Reshaping a minibinder against a two-component regulatory protein

The surface this minibinder covers is an exposed strand edge beside a helix bearing both greasy and polar side chains. It belongs to a two-component system regulatory protein from Acidobacteriaceae. Every structure and outcome here is predicted by computer, and none has been measured.

Target sequence: MQDGERIKIGLLEFEPLRVAGLLSIFEAAPQYEVLATDMKDILANKSIDLVLFGLQPPESFERLARLRAERPSLRLIVVGSLRDDETIINAIAVGAKGYVENQATPEQLLQAIEVVLSGSIWAPRRVLSKFVDRMLHFSAKPVRRHTSQFTEREQQVLRLLVAARSNREIAETLGIEARTVKAYVKTLMAKVGVDNRVALSLHAASAALVEEEDEA

Starting binder: QNYGYISEDDLLRFLAALAKAIKRMKKRGYSDEEIKAFTSKHKEFFESPEISDEEFDKLIKELKKQ

The predicted pose of the binder on its target:
Amino acid sequence: MQDGERIKIGLLEFEPLRVAGLLSIFEAAPQYEVLATDMKDILANKSIDLVLFGLQPPESFERLARLRAERPSLRLIVVGSLRDDETIINAIAVGAKGYVENQATPEQLLQAIEVVLSGSIWAPRRVLSKFVDRMLHFSAKPVRRHTSQFTEREQQVLRLLVAARSNREIAETLGIEARTVKAYVKTLMAKVGVDNRVALSLHAASAALVEEEDEA
Amino acid sequence: QNYGYISEDDLLRFLAALAKAIKRMKKRGYSDEEIKAFTSKHKEFFESPEISDEEFDKLIKELKKQ
């Protein structure tokens, strides 16, 4: 925290008693300004840095994906009692940067927030391990030969995805709009035969690294 | 719950290195069981959420050596 400005955290999709419990945890963390909020305010208020999101599948995944698409710099931590690891993995694949159980200690929640704000993904270790397995499975899938070759613009977008740039950062770098980058990402996913952005980035990075080593 | 974390950049570096190591092992005739054991071994760093940059770079070098 460089300049004394407090990091703003939104509480979204929680029941009032849960909000009260979450707010009490932050009494020990005055560096955070915590706001109970809703989807309309989050999409309008660019000053919120991170959202704790009370996930209740399946409807909540659409709202999570919308937040990710419309606020790409906004970091998202799902808080809940998701019982199967596939649901947690899917939340991460949609763009959540963390998952914290309802029964997590205040210290665990605060650590998750700090870690996610620094650019990391926070999740149960078994989920991280399974997420790796899923991503390796996607990277091994063959790309169809009859997929159209990538256009010059598509290649530029793909290279920036490999560099872990957001749609907004890609748009800035290329001098185009973020919605146009989103359309390119969708096209690239179709051409490569993957159904999520992380799989697209992994496939491209894996192919590039293999060719570099073969030349060495 | 036993939580862990990894930066998005390090996750991509790890996945790319691991995927390439697996490709080389398949070319060298390693069995599916041997590849699964290798993958499982190199995911063990998720047991420590505070791996240093140096330890992580060492892990990446080990994967490239395969």

The binder lays a short strand along the target's edge and follows it with two helices. It has 66 residues, and every target residue named below has a higher number. Each trial alters the running best, initially the starting binder, and is compared with it.

What happens when Phe46, in the binder's second helix, changes to Leu?

Result: The variant comes out ahead in the prediction and becomes the running best. Leucine keeps the ring's contacts with target Leu128 and Val132 and adds Ser129, though a backbone hydrogen bond to Arg125 goes. Binder Glu47 now hydrogen-bonds to Ser129, suggesting that the smaller side chain lets the helices settle together.

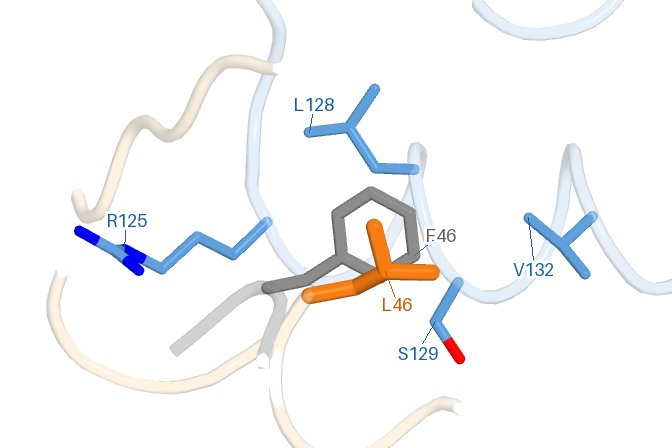
Phe46 to Leu, with the old side chain gray, the new one orange, and target Arg125, Leu128, Ser129 and Val132 blue. Dashes in these pictures mark polar contacts in a single prediction; the text counts only contacts that most of the models share.

What about Ile6 to Ala in the strand, with Lys43 to Arg in the second helix?

Result: This pair falls far behind. Ile6 paired its backbone with target Ile121, while Lys43 hydrogen-bonded to Ser129 and formed a salt bridge with Asp133. The variant cannot be placed reliably on the target, so its contacts are unknown, and either substitution could be responsible.

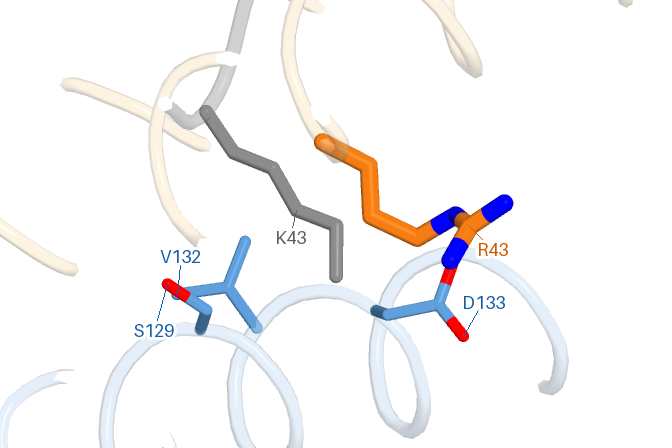
Lys43 to Arg beside target Ser129, Val132 and Asp133.

How does the strand take Ile6 to Phe?

Result: The prediction puts it far behind. The backbone bond to target Ile121 survives, but binder Ser7 loses its bond to Ser120, and Tyr3 loses touch with Val100. Isoleucine's branched shape suits strands, and a bulky ring may disturb how its neighbours sit.

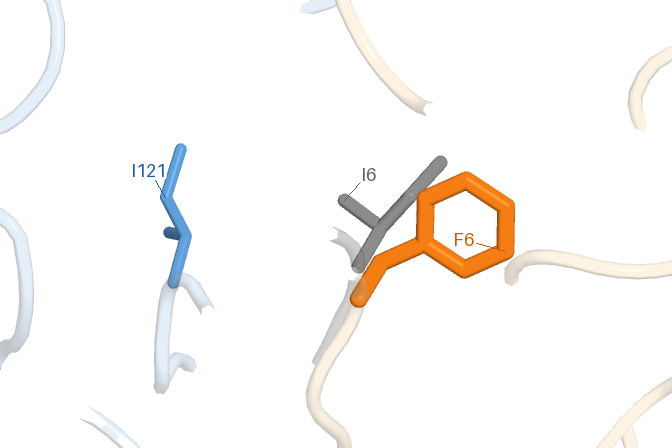
Ile6 to Phe beside target Ile121.

And Ile6 to Arg, at the same spot?

Result: It comes out far behind, with no trustworthy placement on the target. A long, charged side chain may be a poor support for the backbone pairing with Ile121. Since phenylalanine also fared badly, shape probably matters here as well as greasiness.

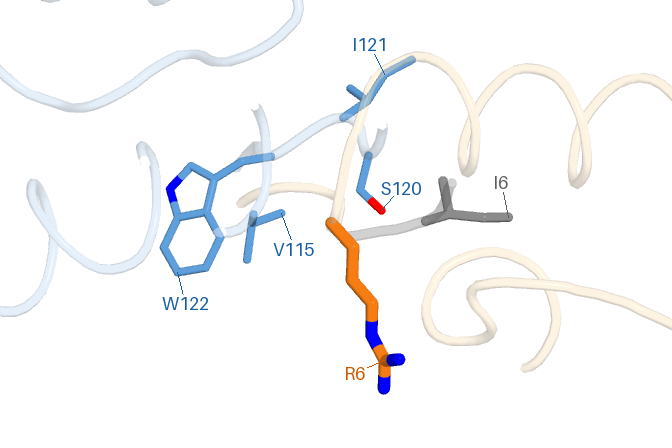
Ile6 to Arg, laid onto the earlier design's pose, near target Val115, Ser120, Ile121 and Trp122.

What does Lys43 to His do in the second helix?

Result: The design lands far behind in the prediction. Histidine rests against target Ser129, Val132 and Asp133, but gives up the hydrogen bonds to Ser129 and trades the Asp133 salt bridge for a hydrogen bond. Shorter and mostly uncharged, it probably cannot link these polar partners as lysine does.

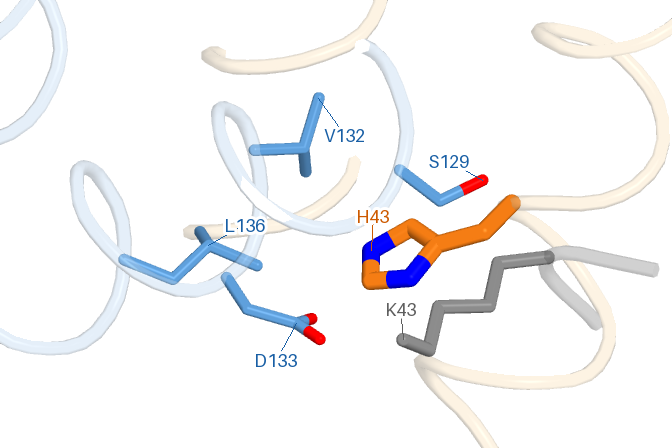
Lys43 to His with target Ser129, Val132, Asp133 and Leu136.

What comes of combining Tyr3 to Phe in the strand, Leu12 to Ile and Lys26 to Arg in the first helix, and Glu47 to Asp in the second?

Result: Together they come out behind. Phenylalanine still lies against target Trp122 and Pro124, but lacks the hydroxyl that bonded to the backbone of Glu101. The shorter Asp47 loses Ser129 and makes a backbone bond to Arg125, while Ile12 and Arg26 have no lasting target contact. The lost hydrogen bonds are plausible causes, though neither is isolated.

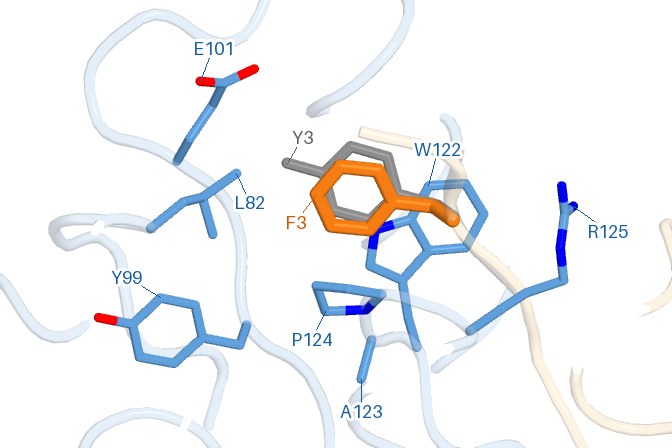
Tyr3 to Phe among target Leu82, Glu101, Trp122 and Pro124.

How does Glu47 to Pro fare in the second helix?

Result: It finishes far behind the running best. Glutamate hydrogen-bonded to target Ser129, whereas proline only grazes Leu128, and binder Ser48 loses its backbone bond to Arg125. Proline offers no polar side chain, and its rigid ring may also distort the local backbone.

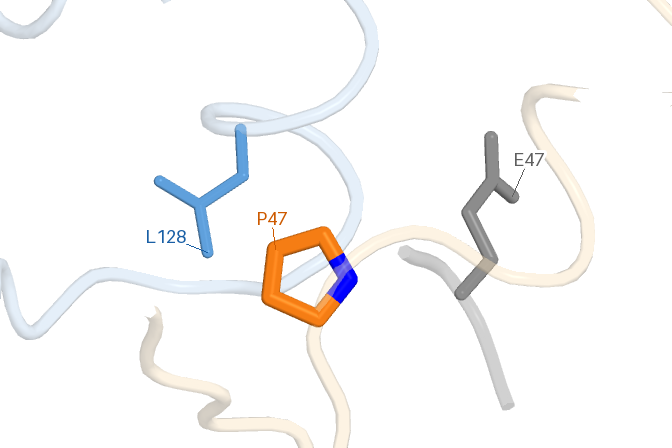
Glu47 to Pro near target Leu128, with the old binder laid onto the new pose.

What if Glu8 to Gln, Leu18 to Ile and Ile22 to Met in the first helix accompany Leu46 to Val in the second?

Result: The prediction places this set far behind. Neutral Gln8 hydrogen-bonds to target Lys97 in place of a salt bridge, and loses the backbone bond to Gly119. Positions 18 and 22 still meet Leu136, but the shorter Val46 keeps only Val132. Lost charge and lost reach could both contribute.

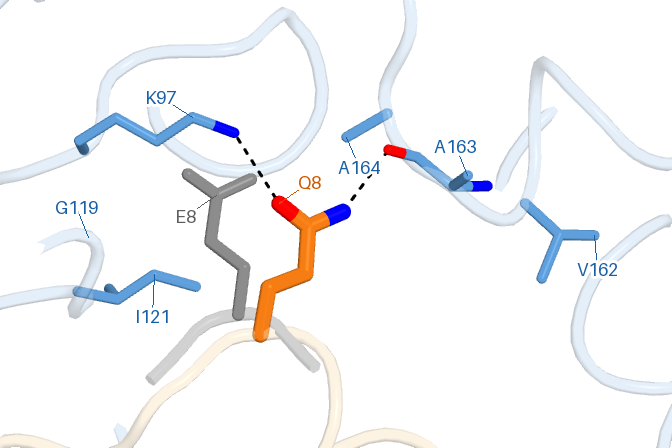
Glu8 to Gln with target Lys97, Gly119 and Ile121.

Where does Leu12 to Ile, in the first helix, land on its own?

Result: It comes out ahead and is carried forward. Leucine brushed target Leu161 and Ala164, and isoleucine holds no steady contact, so the contacts do not explain the gain. The same substitution was earlier part of a losing set, which shows how a group can hide a useful change.

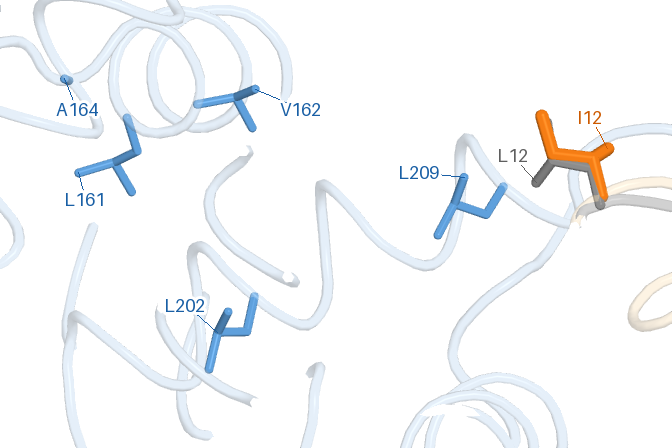
Leu12 to Ile near target Leu161, Val162 and Ala164.

What follows from Tyr3 to Leu in the strand and Leu15 to Phe in the first helix?

Result: The pair drops far behind in the prediction. Leu3 still touches target Trp122 and Pro124, but the hydrogen bonds to Glu101 and Arg125 disappear. Phe15 keeps Met135 and Leu136 while exchanging Val132 for Leu202 and Ala205. Both variants lacking Tyr3 have lost ground, hinting that its hydroxyl matters, although both carried other substitutions.

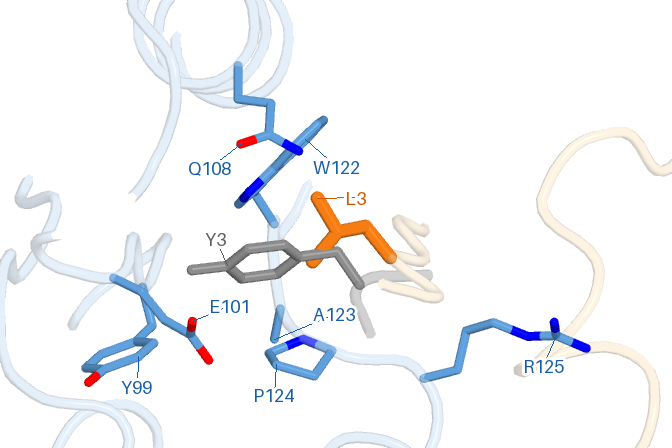
Tyr3 to Leu among target Glu101, Gln108, Trp122, Pro124 and Arg125.

How about Ala19 to Leu and Lys20 to Ala, side by side in the first helix?

Result: They come out about level and are not kept. Leucine turns alanine's faint touch on target Leu136 and Ser139 into fuller packing, and Ala20 skims Leu209 where lysine had no stable partner. Extra contact brings no clear predicted benefit here.

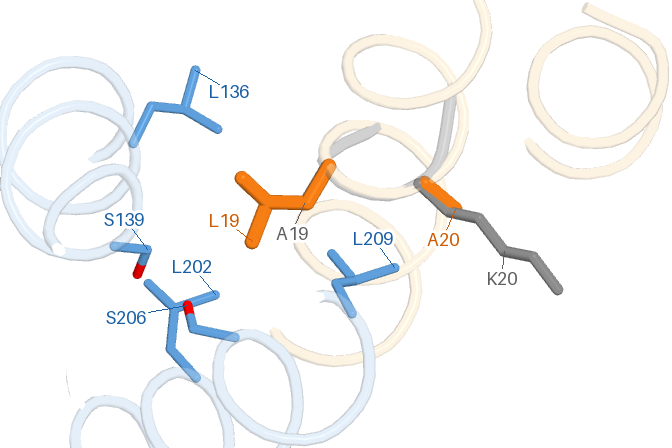
Ala19 to Leu and Lys20 to Ala near target Leu136, Ser139 and Leu209, with the old binder laid onto the new pose.

What is the effect of Asp9 to Leu in the first helix, with Ile51 to Leu in a loop?

Result: This design moves ahead in the prediction, and both substitutions stay. Leu9 lightly touches target Ala163 and Ala164, where aspartate had no regular contact, and position 51 remains off the interface. Binder Glu50 gains a salt bridge with Arg125. That bridge, or a greasier side chain beside the alanines, might account for the gain.

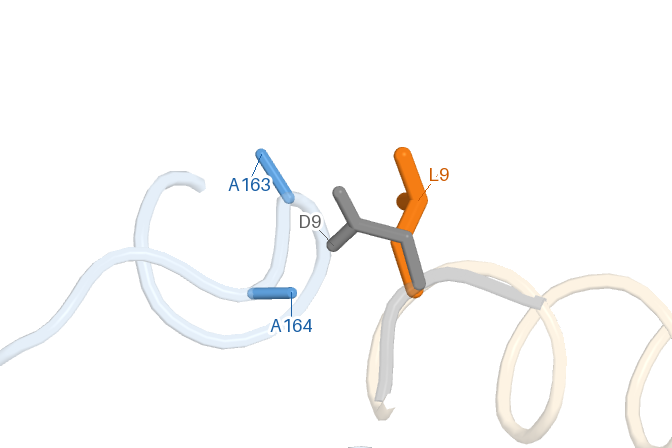
Asp9 to Leu near target Ala163 and Ala164, with the old binder laid onto the new pose.

What does Ser7 to Asp do at the end of the strand?

Result: The prediction is essentially unchanged, and the running best stands. Either residue bonds to target Ser120 through its backbone, which may explain why the added charge matters little.

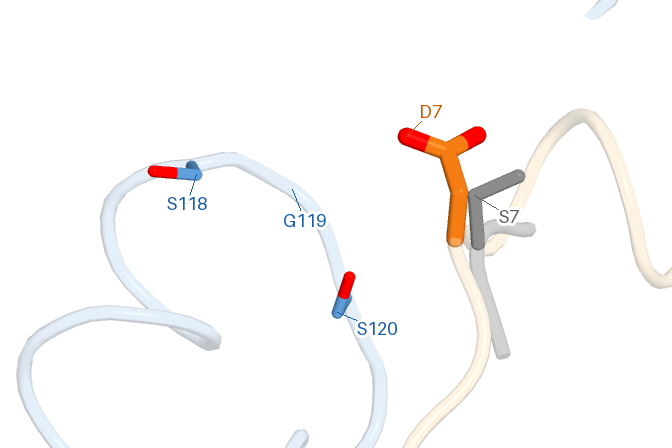
Ser7 to Asp beside target Ser118, Gly119 and Ser120.

And Gln1 to Ser, at the binder's tip?

Result: It is roughly a tie, so glutamine stays. Gln1 lay against target Glu101 and hydrogen-bonded to Arg126, while serine merely brushes Gln108 and Arg125. Those terminal contacts appear to be dispensable.

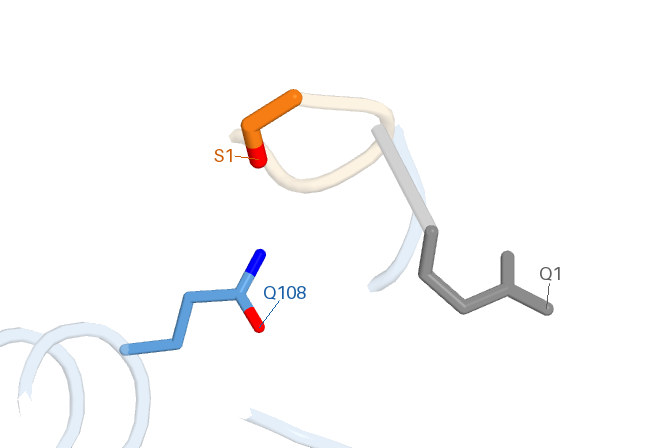
Gln1 to Ser near target Gln108, with the old binder laid onto the new pose.

What happens with Ser7 to Asp in the strand, Ala19 to Leu and Lys23 to His in the first helix, and Pro49 to Gly in a loop?

Result: The combination comes out ahead and becomes the running best. Leu19 now nestles against target Ala205, Ser206 and Leu209, a different patch from its earlier appearance. Where lysine only grazed Val210, His23 meets Leu209 and hydrogen-bonds to Glu213. Asp7 and Gly49 leave their positions' contacts as they were.

Binder Glu8 also gains Arg197 and Val198, and Leu9 gains Arg165. The first helix seems to engage a broader surface, but no single substitution can take the credit.

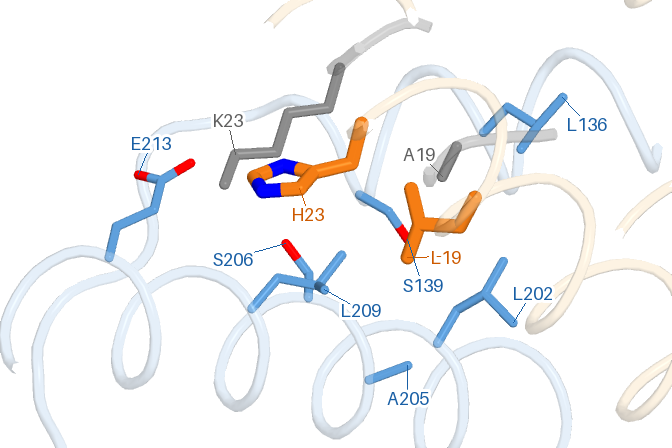
Ala19 to Leu and Lys23 to His with target Ala205, Ser206, Leu209 and Glu213.

How do Gln1 to Glu at the tip and Phe14 to Val in the first helix fare together?

Result: They fall behind in the prediction. Glu1 turns the hydrogen bond with target Arg126 into a salt bridge, but Val14 no longer reaches Val132. Losing the large ring may outweigh the new charge pair, though the effects are not separated.

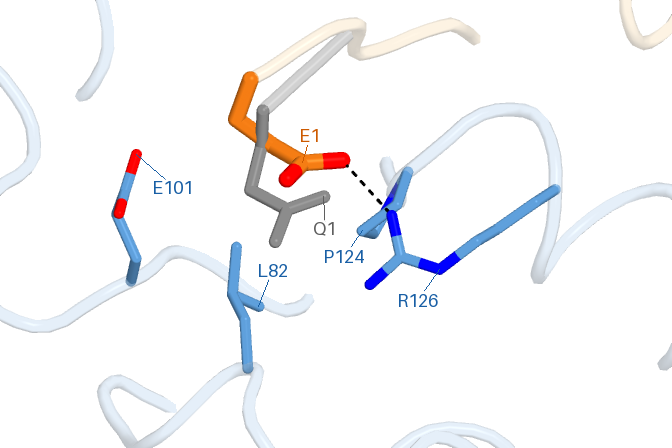
Gln1 to Glu with target Leu82, Glu101, Pro124 and Arg126.

What about Gly4 to Ser in the strand and His23 to Tyr in the first helix?

Result: This variant comes out behind. Ser4 keeps the backbone bond to target Ala123, and Tyr23 retains Leu209 and the bond to Glu213. However, serine now presses against Arg125, which loses its hydrogen bond with binder Tyr3 and its salt bridge with Glu50. A side chain at position 4 may crowd that arginine, although Tyr23 could share the blame.

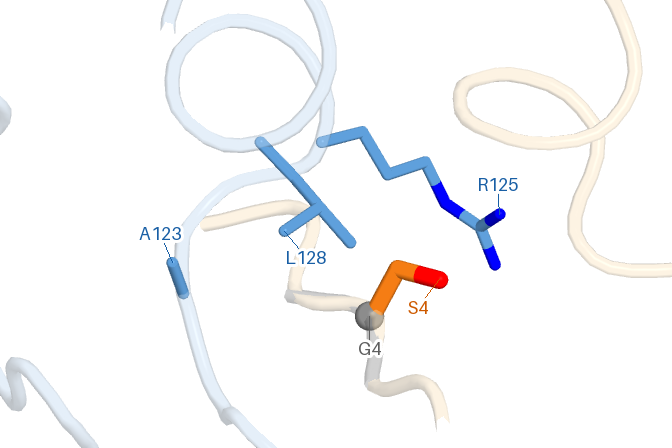
Gly4 to Ser beside target Ala123, Arg125 and Leu128.

What does His23 to Lys do, restoring the original residue in the first helix?

Result: The two designs come out about even, and histidine stays. Lysine also lies along target Leu209 and Glu213, bonding to the backbone of Leu209 instead of to Glu213. The earlier gain therefore seems not to depend on histidine itself.

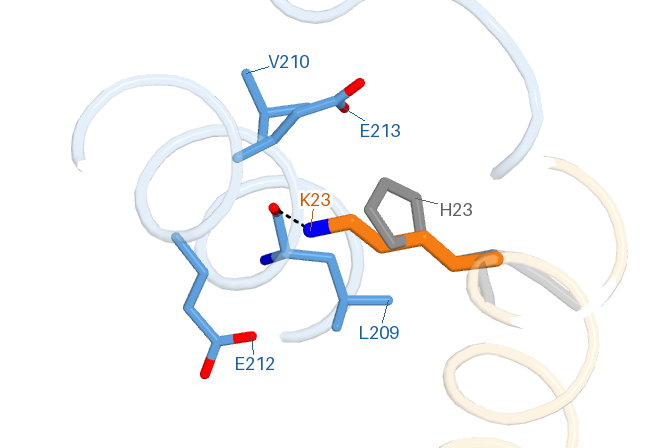
His23 to Lys with target Leu209, Val210, Glu212 and Glu213.

The overall best carries Ser7 to Asp, Asp9 to Leu, Leu12 to Ile, Ala19 to Leu, Lys23 to His, Phe46 to Leu, Pro49 to Gly and Ile51 to Leu. It comes out far ahead of the start in the prediction, with a confidently modelled interface.

Final binder: QNYGYIDELDLIRFLAALLKAIHRMKKRGYSDEEIKAFTSKHKEFLESGELSDEEFDKLIKELKKQ

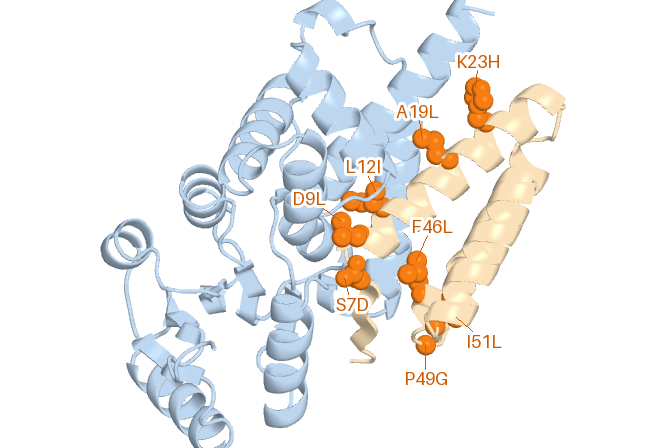
The final complex, with the target pale blue, the binder pale orange and the side chains that differ from the start as orange spheres.

So what does this target want? The predictions favor a strand that pairs backbone to backbone with target Ile121 and Ala123, with isoleucine at binder position 6. Less direct evidence supports tyrosine at 3, glycine at 4 and a negative charge at 8, facing target Lys97. Opposite target Ser129, Val132 and Asp133, they favor the long, positive Lys43, the medium-sized, greasy Leu46 and the hydrogen-bonding Glu47.

Along the first helix, the favored design offers hydrophobic side chains: Phe14, Leu15, Leu18 and Ile22 toward the target's Val132 and Leu136 patch, and Leu9, Ile12 and Leu19 toward Arg165, Val198 and Leu209 respectively. Positions 1, 7 and 23 allow some variety. The predictions argue against phenylalanine or arginine at 6, histidine at 43 and proline at 47, and more tentatively against shrinking position 14 or 46 to valine.